# Shaping a nanobody against a DUF448 protein

The surface covered by this nanobody spans loops, strands and helices of a DUF448 domain-containing protein from Auritidibacter, mixing hydrophobic patches with polar and charged groups. The target sequence may represent just one domain of that protein.

Target: MGSRLPVRTCIGCRAQQETPNLVRCACDMTADTRFVVVDWQRKLPGRGAWIHPNTQCVRRAVKSGAFHRAFRTRVNAESLRAVEAEFSKVLGELNQGQESGSKI

Starting nanobody: DVQLQESGGGLVQAGGSLRLSCAASGSISSSAIAGWWRQAPGKEREFVARIILRRITDLADSVKGRFTISIDSAENTLALQMNRLKPEDTAVYYCFAGTLTQYWGQGTQVTVSS

Modelled complex:
């Protein structure tokens, strides 16, 4: 049994990173919907794609068709917009949290 | 360039608790991912816990329910609360943080005696 963490390629910028440095997105390949979701805790079954949690990498991956290539299927386009929106929302909240409410 | 320094390690009996802290020279809250790795003698390093975008926590199965990760923005520190410690938790614990480039601390020893 190995304790070494896998190395994955960010589908946005193509840099290699150990998986704790990337976020997983999942697609249930057995489902007709082919929805892509963000799998923050690496719990979901199915094929995974790995990406840096920043707007540049996410936008590049969506625009370049990287999710379709990573999952080797045409994935649901609306779910890709939802993935992009989810990252944008969380990143926007991080910036606001730094300014207004992070103190204890 | 972010410099990281761990503290709070030490010797504790099994069943006990310990709180590790990781201080950062830059804003820890601006890191996209911050977390903890550990390495026991003679073993490969092992993921312990991470916090993603200050909101979402992800813990290794071996520590779920026992460890909690958090960011204290006022102190600019990353914390790992470790409860119900076991001898197999004995390791050097390293913090990491960053966005595209990941920065590493020097490590702090945690020893859990039976």
């Amino acid at each position: 049994m190995g304790s070494r963490l896998p190395v994955r390629t960010c589908i946005g910028c193509r840099a290699q990173q150990e998986t704790p440095n990337l976020v997983r997105c999942a697609c249930d390949m057995t489902a007709d919907t082919r929805f892509v979701v963000v799998d923050w805790q690496r719990k979901l079954p199915g094929r995974g794609a790995w990406i840096h949690p920043n707007t540049q990498c996410v936008r590049r991956a969506v625009k370049s068709g990287a999710f379709h290539r990573a999952f080797r299927t045409r994935v649901n386009a609306e779910s890709l917009r939802a993935v992009e929106a989810e990252f944008s929302k969380v990143l926007g909240e991080l910036n606001q949290g730094q300014e207004s409410g992070s103190k204890i | 360039d972010v410099q990281l320094q761990e503290s709070g390690g030490g010797l504790v009996q099994a069943g006990g608790s310990l709180r590790l802290s990781c201080a950062a020279s830059g804003s820890i809250s601006s890191s996209a991912i911050a977390g903890w790795w550990r390495q026991a003698p003679g073993k490969e390093r092992e993921f312990v816990a991470r916090i993603i975008l200050r909101r979402i926590t992800d813990l290794a199965d071996s520590v779920k329910g026992r460890f909690t990760i958090s960011i204290d923005s006022a102190e600019n520190t990353l914390a790992l609360q470790m409860n119900r410690l076991k001898p197999e938790d004995t390791a050097v614990y390293y913090c990491f943080a960053g966005t595209l480039t990941q920065y590493w601390g020097q490590g702090t020893q945690v020893t859990v005696s039976s």

Residues are numbered sequentially along each chain, not by an antibody scheme. Every structure and outcome here comes from computation rather than laboratory measurement. Each trial edits the running best and is compared with it.

## Trial 1: R50G

The binder's Arg50, in CDR2, hydrogen-bonds to the backbone of target Thr19, Pro20 and Leu22, but lies near the like charge of target Arg42. What happens with glycine here?

Prediction: Binding is sharply reduced, and the edit is dropped. No reliable bound arrangement emerges. Arginine's hydrogen bonds probably outweigh any repulsion.

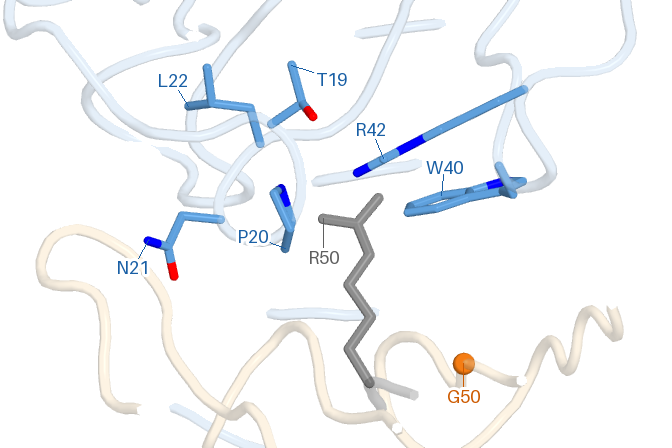
R50G near target Thr19, Pro20, Leu22 and Arg42, with the old side chain gray, the new orange and target residues blue. Here and below, any dashes link polar atoms that lie close in one sampled model; the text follows the consensus of the predictions, so the two can differ.

## Trial 2: F96W

In CDR3, the binder's Phe96 only grazes target Pro20 and Asn21. How does the larger tryptophan fare?

Prediction: Binding is improved, and F96W joins the running best. Trp96 rests against Pro20 and hydrogen-bonds to Asn21, while binder Arg55 gains contact with target Val90 and binder Gln102 bonds to target Gln17. The broader ring and its NH group likely suit this partly polar patch.

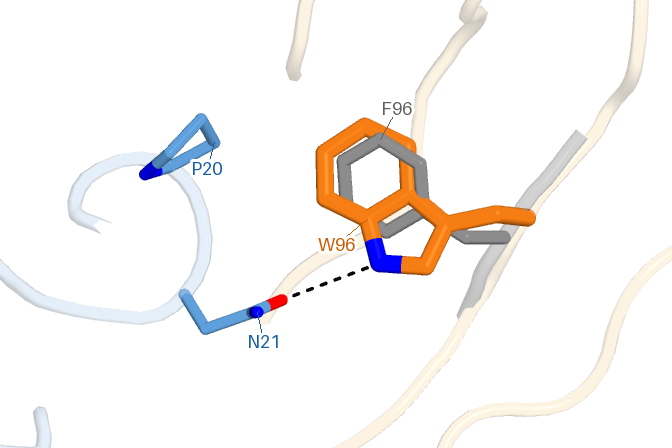
F96W beside target Pro20 and Asn21.

## Trial 3: D58Q

The binder's Asp58, in CDR2, touches target Gln41 and forms a salt bridge with target Arg42. Can neutral glutamine stand in?

Prediction: Binding is greatly reduced, so Asp58 stays. The model cannot place the variant with confidence, which suggests that the charge pairing helps anchor the complex.

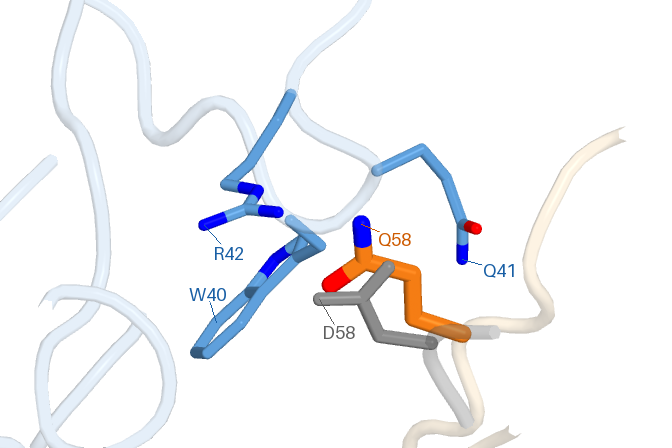
D58Q with target Trp40, Gln41 and Arg42.

## Trial 4: S30N

The binder's Ser30, in CDR1, has no lasting contact with the target. What does asparagine do?

Prediction: Binding is essentially unchanged, and the edit is not kept. Asn30 brushes target Ser102 and Ile104, and binder Arg54 reaches target Gln98. These peripheral contacts apparently add little.

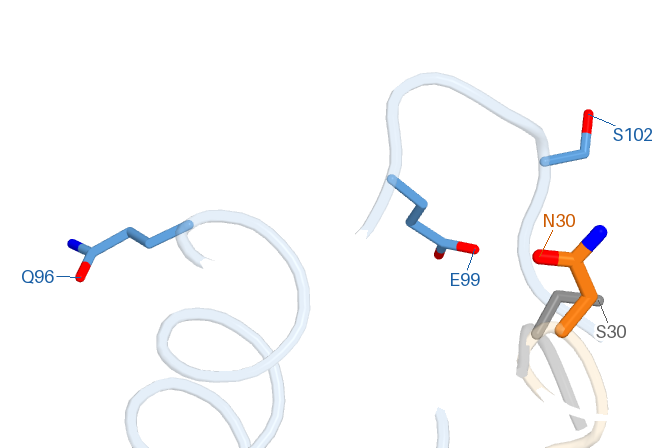
S30N with target Gln96, Glu99 and Ser102.

## Trial 5: R55G

In CDR2, the binder's Arg55 leans on target Val90 and makes a salt bridge with target Glu93. What follows from removing its side chain?

Prediction: Binding is reduced, and Arg55 remains. Gly55 holds no steady contact, and binder Ile52 leaves target Val23, although binder Trp96 packs more against target Asn21. The missing salt bridge is a plausible cause, as is added loop flexibility.

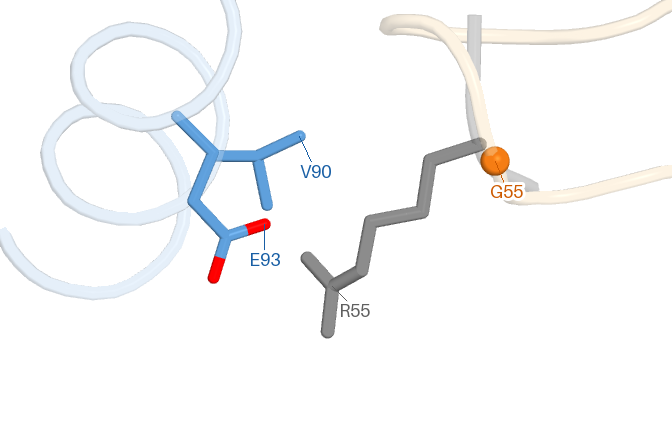
R55G opposite target Val90 and Glu93.

## Trial 6: L100P

The binder's Leu100, in CDR3, sits against target His52. How does rigid proline compare?

Prediction: Binding is about the same, so the running best stands. Pro100 only skims target Gln17, and the hydrogen bonds from binder Trp96 to target Asn21 and binder Gln102 to target Gln17 disappear. The contacts do not explain why these losses cost so little.

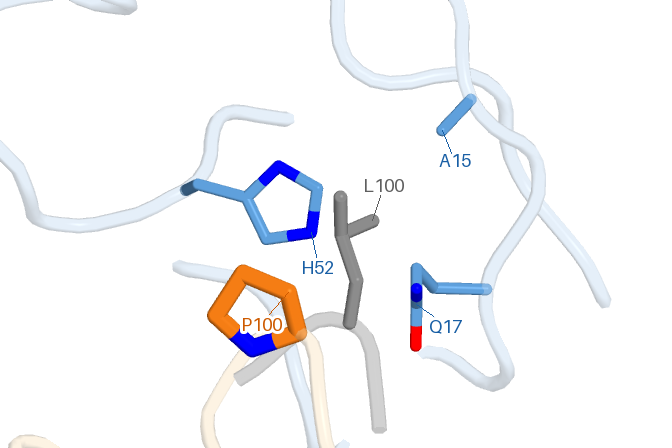
L100P near target Ala15, Gln17 and His52.

## Trial 7: L53R

The binder's Leu53, in CDR2, lies among target Trp40, Pro53, Val90 and Leu91. What does arginine make of these neighbours?

Prediction: A large reduction in binding rules out the edit. Arg53 touches Val90, Leu91 and Leu94 but no longer Trp40 or Pro53. Binder Ile52 and Arg55 also lose packing, though binder Arg50 gains a bond to the Trp40 backbone. A long, charged side chain probably fits poorly in this hydrophobic patch.

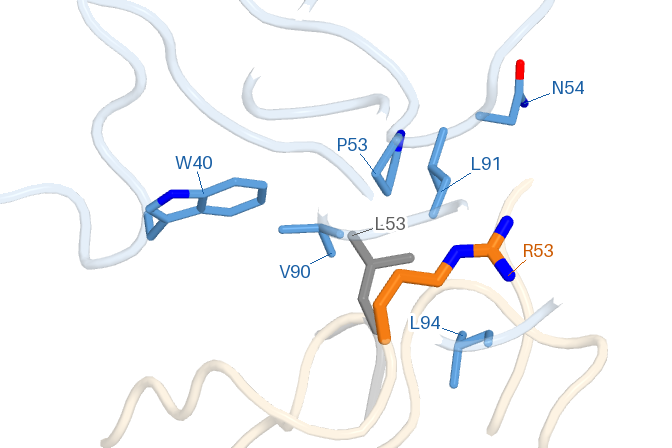
L53R among target Trp40, Pro53, Val90, Leu91 and Leu94.

## Trial 8: T99E

In CDR3, the binder's Thr99 makes only glancing contact with target Gln17. What changes with glutamate?

Prediction: Binding is improved, and the edit is carried forward. Glu99 makes a backbone hydrogen bond with Gln17, lies against target His52 and hydrogen-bonds to target Asn54. Binder Leu100 also bonds to Gln17 through its backbone, and binder Ile56 replaces Arg55 against target Val90. The added polar contacts likely steady CDR3.

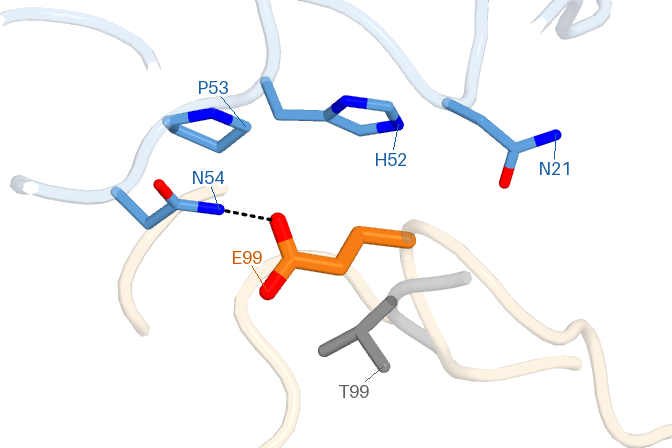
T99E with target Asn21, His52, Pro53 and Asn54.

## Trial 9: L53G

The binder's Leu53 now contacts target Pro53, Val90 and Leu91. What if it becomes glycine?

Prediction: Binding is improved, making this the running best. Gly53 scarcely meets target Val90 and Leu94. Binder Glu44 gains a salt bridge with target Arg4, while binder Ile52 loses target Val23 and binder Leu100 loses its bond to target Gln17. These contacts offer no clear explanation, but glycine may relieve crowding or let CDR2 bend more easily.

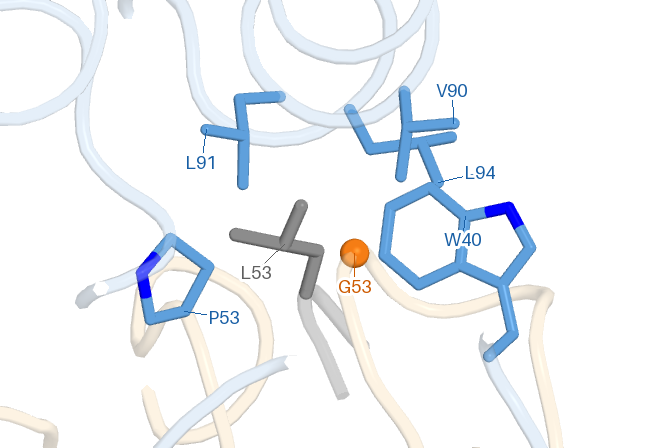
L53G with target Trp40, Pro53, Val90, Leu91 and Leu94.

## Trial 10: R54L/E99S

The binder's Arg54, in CDR2, rests on target Leu94, and its Glu99 hydrogen-bonds to target Asn54. How do leucine and serine perform together?

Prediction: Binding is improved, and both edits are kept. Leu54 lies against target Glu93 and Leu94, while Ser99 bonds to the backbone of target Asn21 and touches target Pro53. Binder Glu44 loses its salt bridge. Leucine may suit the helix face and serine the close approach to backbone, but neither can be credited alone.

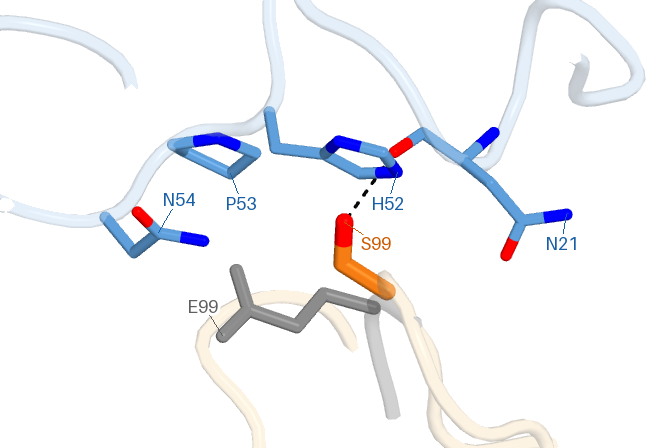
E99S near target Asn21, His52, Pro53 and Asn54.

## Trial 11: A32T/I56F

The binder's Ala32, in CDR1, touches target Pro53, and its Ile56, in CDR2, touches target Trp40 and Val90. What comes of enlarging both?

Prediction: Binding is reduced, and neither edit is retained. Thr32 adds a bond to the Pro53 backbone and contacts with target Leu91 and Leu94. Phe56 keeps Trp40 but loses Val90. Binder Leu54 leaves target Glu93, while binder Phe47 gains target Leu5. The extra bulk may shift CDR2, though either edit could be responsible.

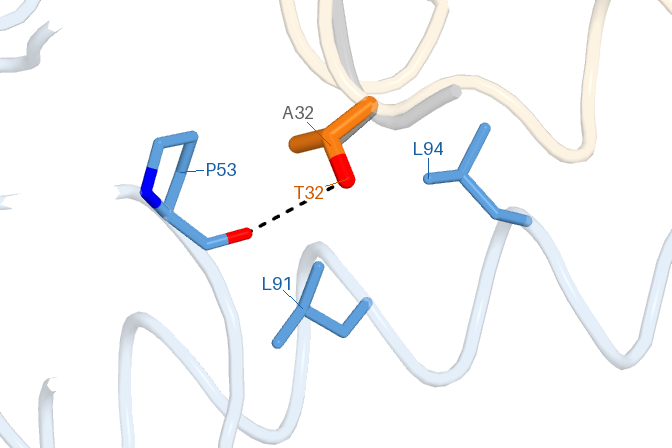
A32T beside target Pro53, Leu91 and Leu94.

## Trial 12: W96F

The binder's Trp96 packs against target Pro20 and Asn21 and hydrogen-bonds to the latter. Does phenylalanine serve in the present design?

Prediction: Binding is reduced, so Trp96 stays. Phe96 hardly reaches either residue, binder Ser99 loses its bond to Asn21, and binder Glu44 and Leu54 each lose a contact. Together with trial 2, this suggests that tryptophan's size and hydrogen bonding help seat CDR3.

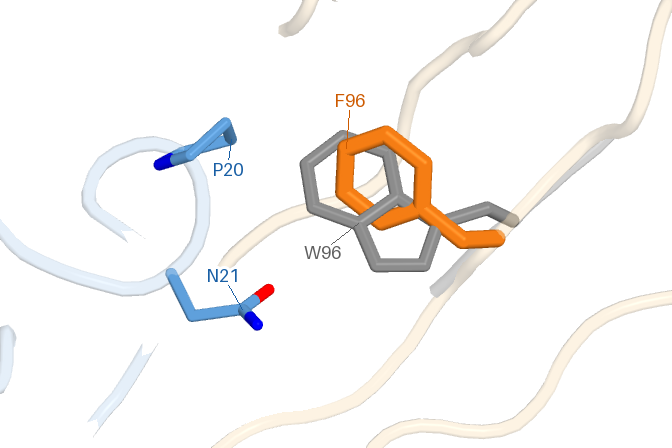
W96F with target Pro20 and Asn21.

## Trial 13: D58E

The binder's Asp58 still touches target Gln41 and pairs with target Arg42. What about glutamate, with the same charge and one more carbon?

Prediction: Binding is reduced, and the edit is set aside. Glu58 keeps the salt bridge but loses Gln41, so length appears to matter alongside charge.

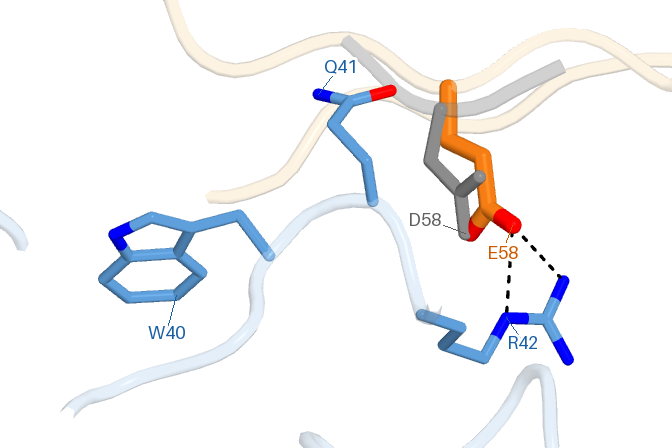
D58E near target Trp40, Gln41 and Arg42.

## Trial 14: S99R

The binder's Ser99 bonds to the backbone of target Asn21 and touches target Pro53. How does arginine behave here?

Prediction: Binding is strongly reduced, leaving Ser99 in place. Arg99 finds no stable partner, binder Trp96 and Gln102 lose their hydrogen bonds, and binder Glu44 leaves target Gly2. Since glutamate is accepted here, positive charge or still greater length is the likely problem.

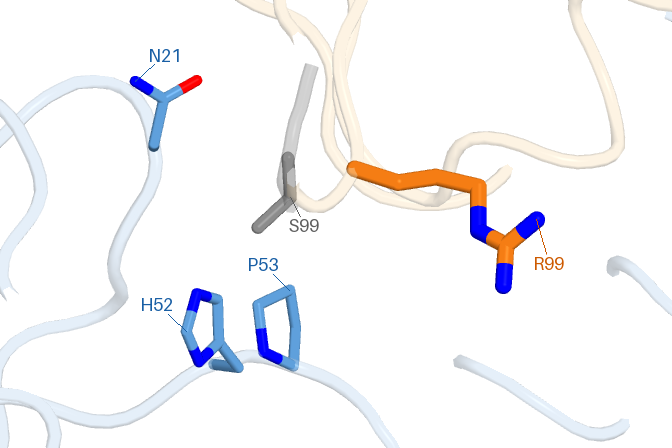
S99R with target Asn21, His52 and Pro53.

## Trial 15: R50V

The binder's Arg50 now bonds to the backbone of target Pro20 and Leu22 and packs against Pro20, still near target Arg42. Can hydrophobic valine take over?

Prediction: Binding is heavily reduced, and Arg50 is retained. As with glycine, no dependable complex results. Neither replacement has a side chain that can donate hydrogen bonds, which probably explains both outcomes.

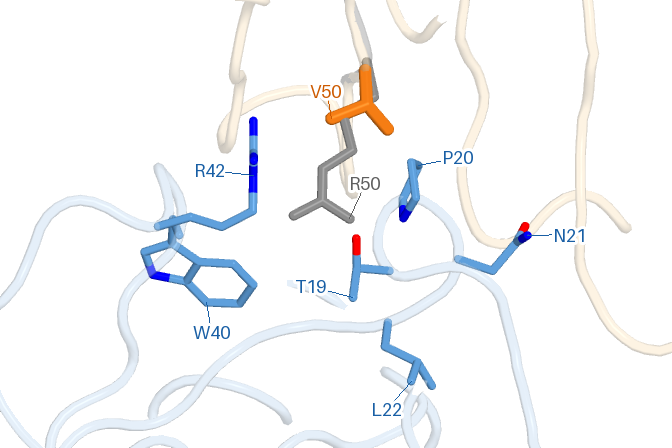
R50V laid onto the earlier design's pose, with target Thr19, Pro20, Leu22 and Arg42.

## Trial 16: D58I

The binder's Asp58 meets target Gln41 and Arg42, the latter through a salt bridge. What does branched, nonpolar isoleucine do?

Prediction: Binding is reduced by a wide margin, so Asp58 stays. Ile58 merely rests against Arg42. Binder Trp96 and Ser99 lose their bonds to target Asn21, and Ser99 leaves target Pro53 as binder Ile52 reaches it. Losing the charge pair seems to unsettle the wider interface.

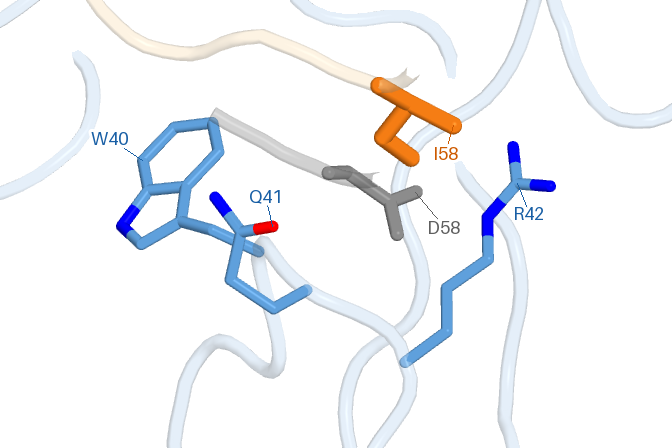
D58I beside target Trp40, Gln41 and Arg42.

## The resulting design

The overall best comes from trial 10 and carries L53G/R54L/F96W/T99S relative to the start. Its predicted binding is greatly improved, and its interface is modelled with confidence.

Final nanobody: DVQLQESGGGLVQAGGSLRLSCAASGSISSSAIAGWWRQAPGKEREFVARIIGLRITDLADSVKGRFTISIDSAENTLALQMNRLKPEDTAVYYCWAGSLTQYWGQGTQVTVSS

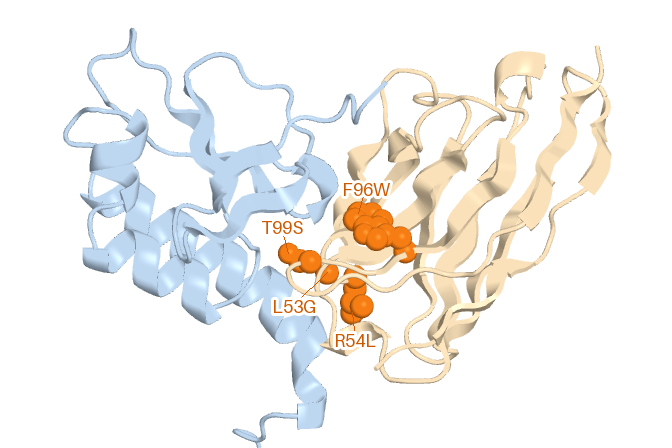
The final complex, with the target pale blue, the binder pale orange and side chains that differ from the start as orange spheres.

## What this target wants

The predictions favor two polar anchors in the binder's CDR2: Arg50, donating hydrogen bonds to the backbone of target Pro20 and Leu22, and the short, acidic Asp58, paired with target Arg42. Binder Arg55 adds a useful salt bridge to target Glu93.

In CDR3, they favor Trp96 against target Pro20 and Asn21, and a hydrogen-bonding serine or glutamate at binder position 99. Facing the target's hydrophobic patch around Val90 and Leu94, they favor glycine at binder position 53. Leu54 fits beside it, though it is tested only together with Ser99. Binder positions 30 and 100 tolerate the one substitution tried at each.

The changes to avoid, by these predictions, are glycine or valine at binder position 50, neutral or longer residues at 58, arginine at 53 or 99, glycine at 55, phenylalanine at 96, and the A32T/I56F pair. Well-placed polar partners and room to fit appear to matter more than simply adding contacts.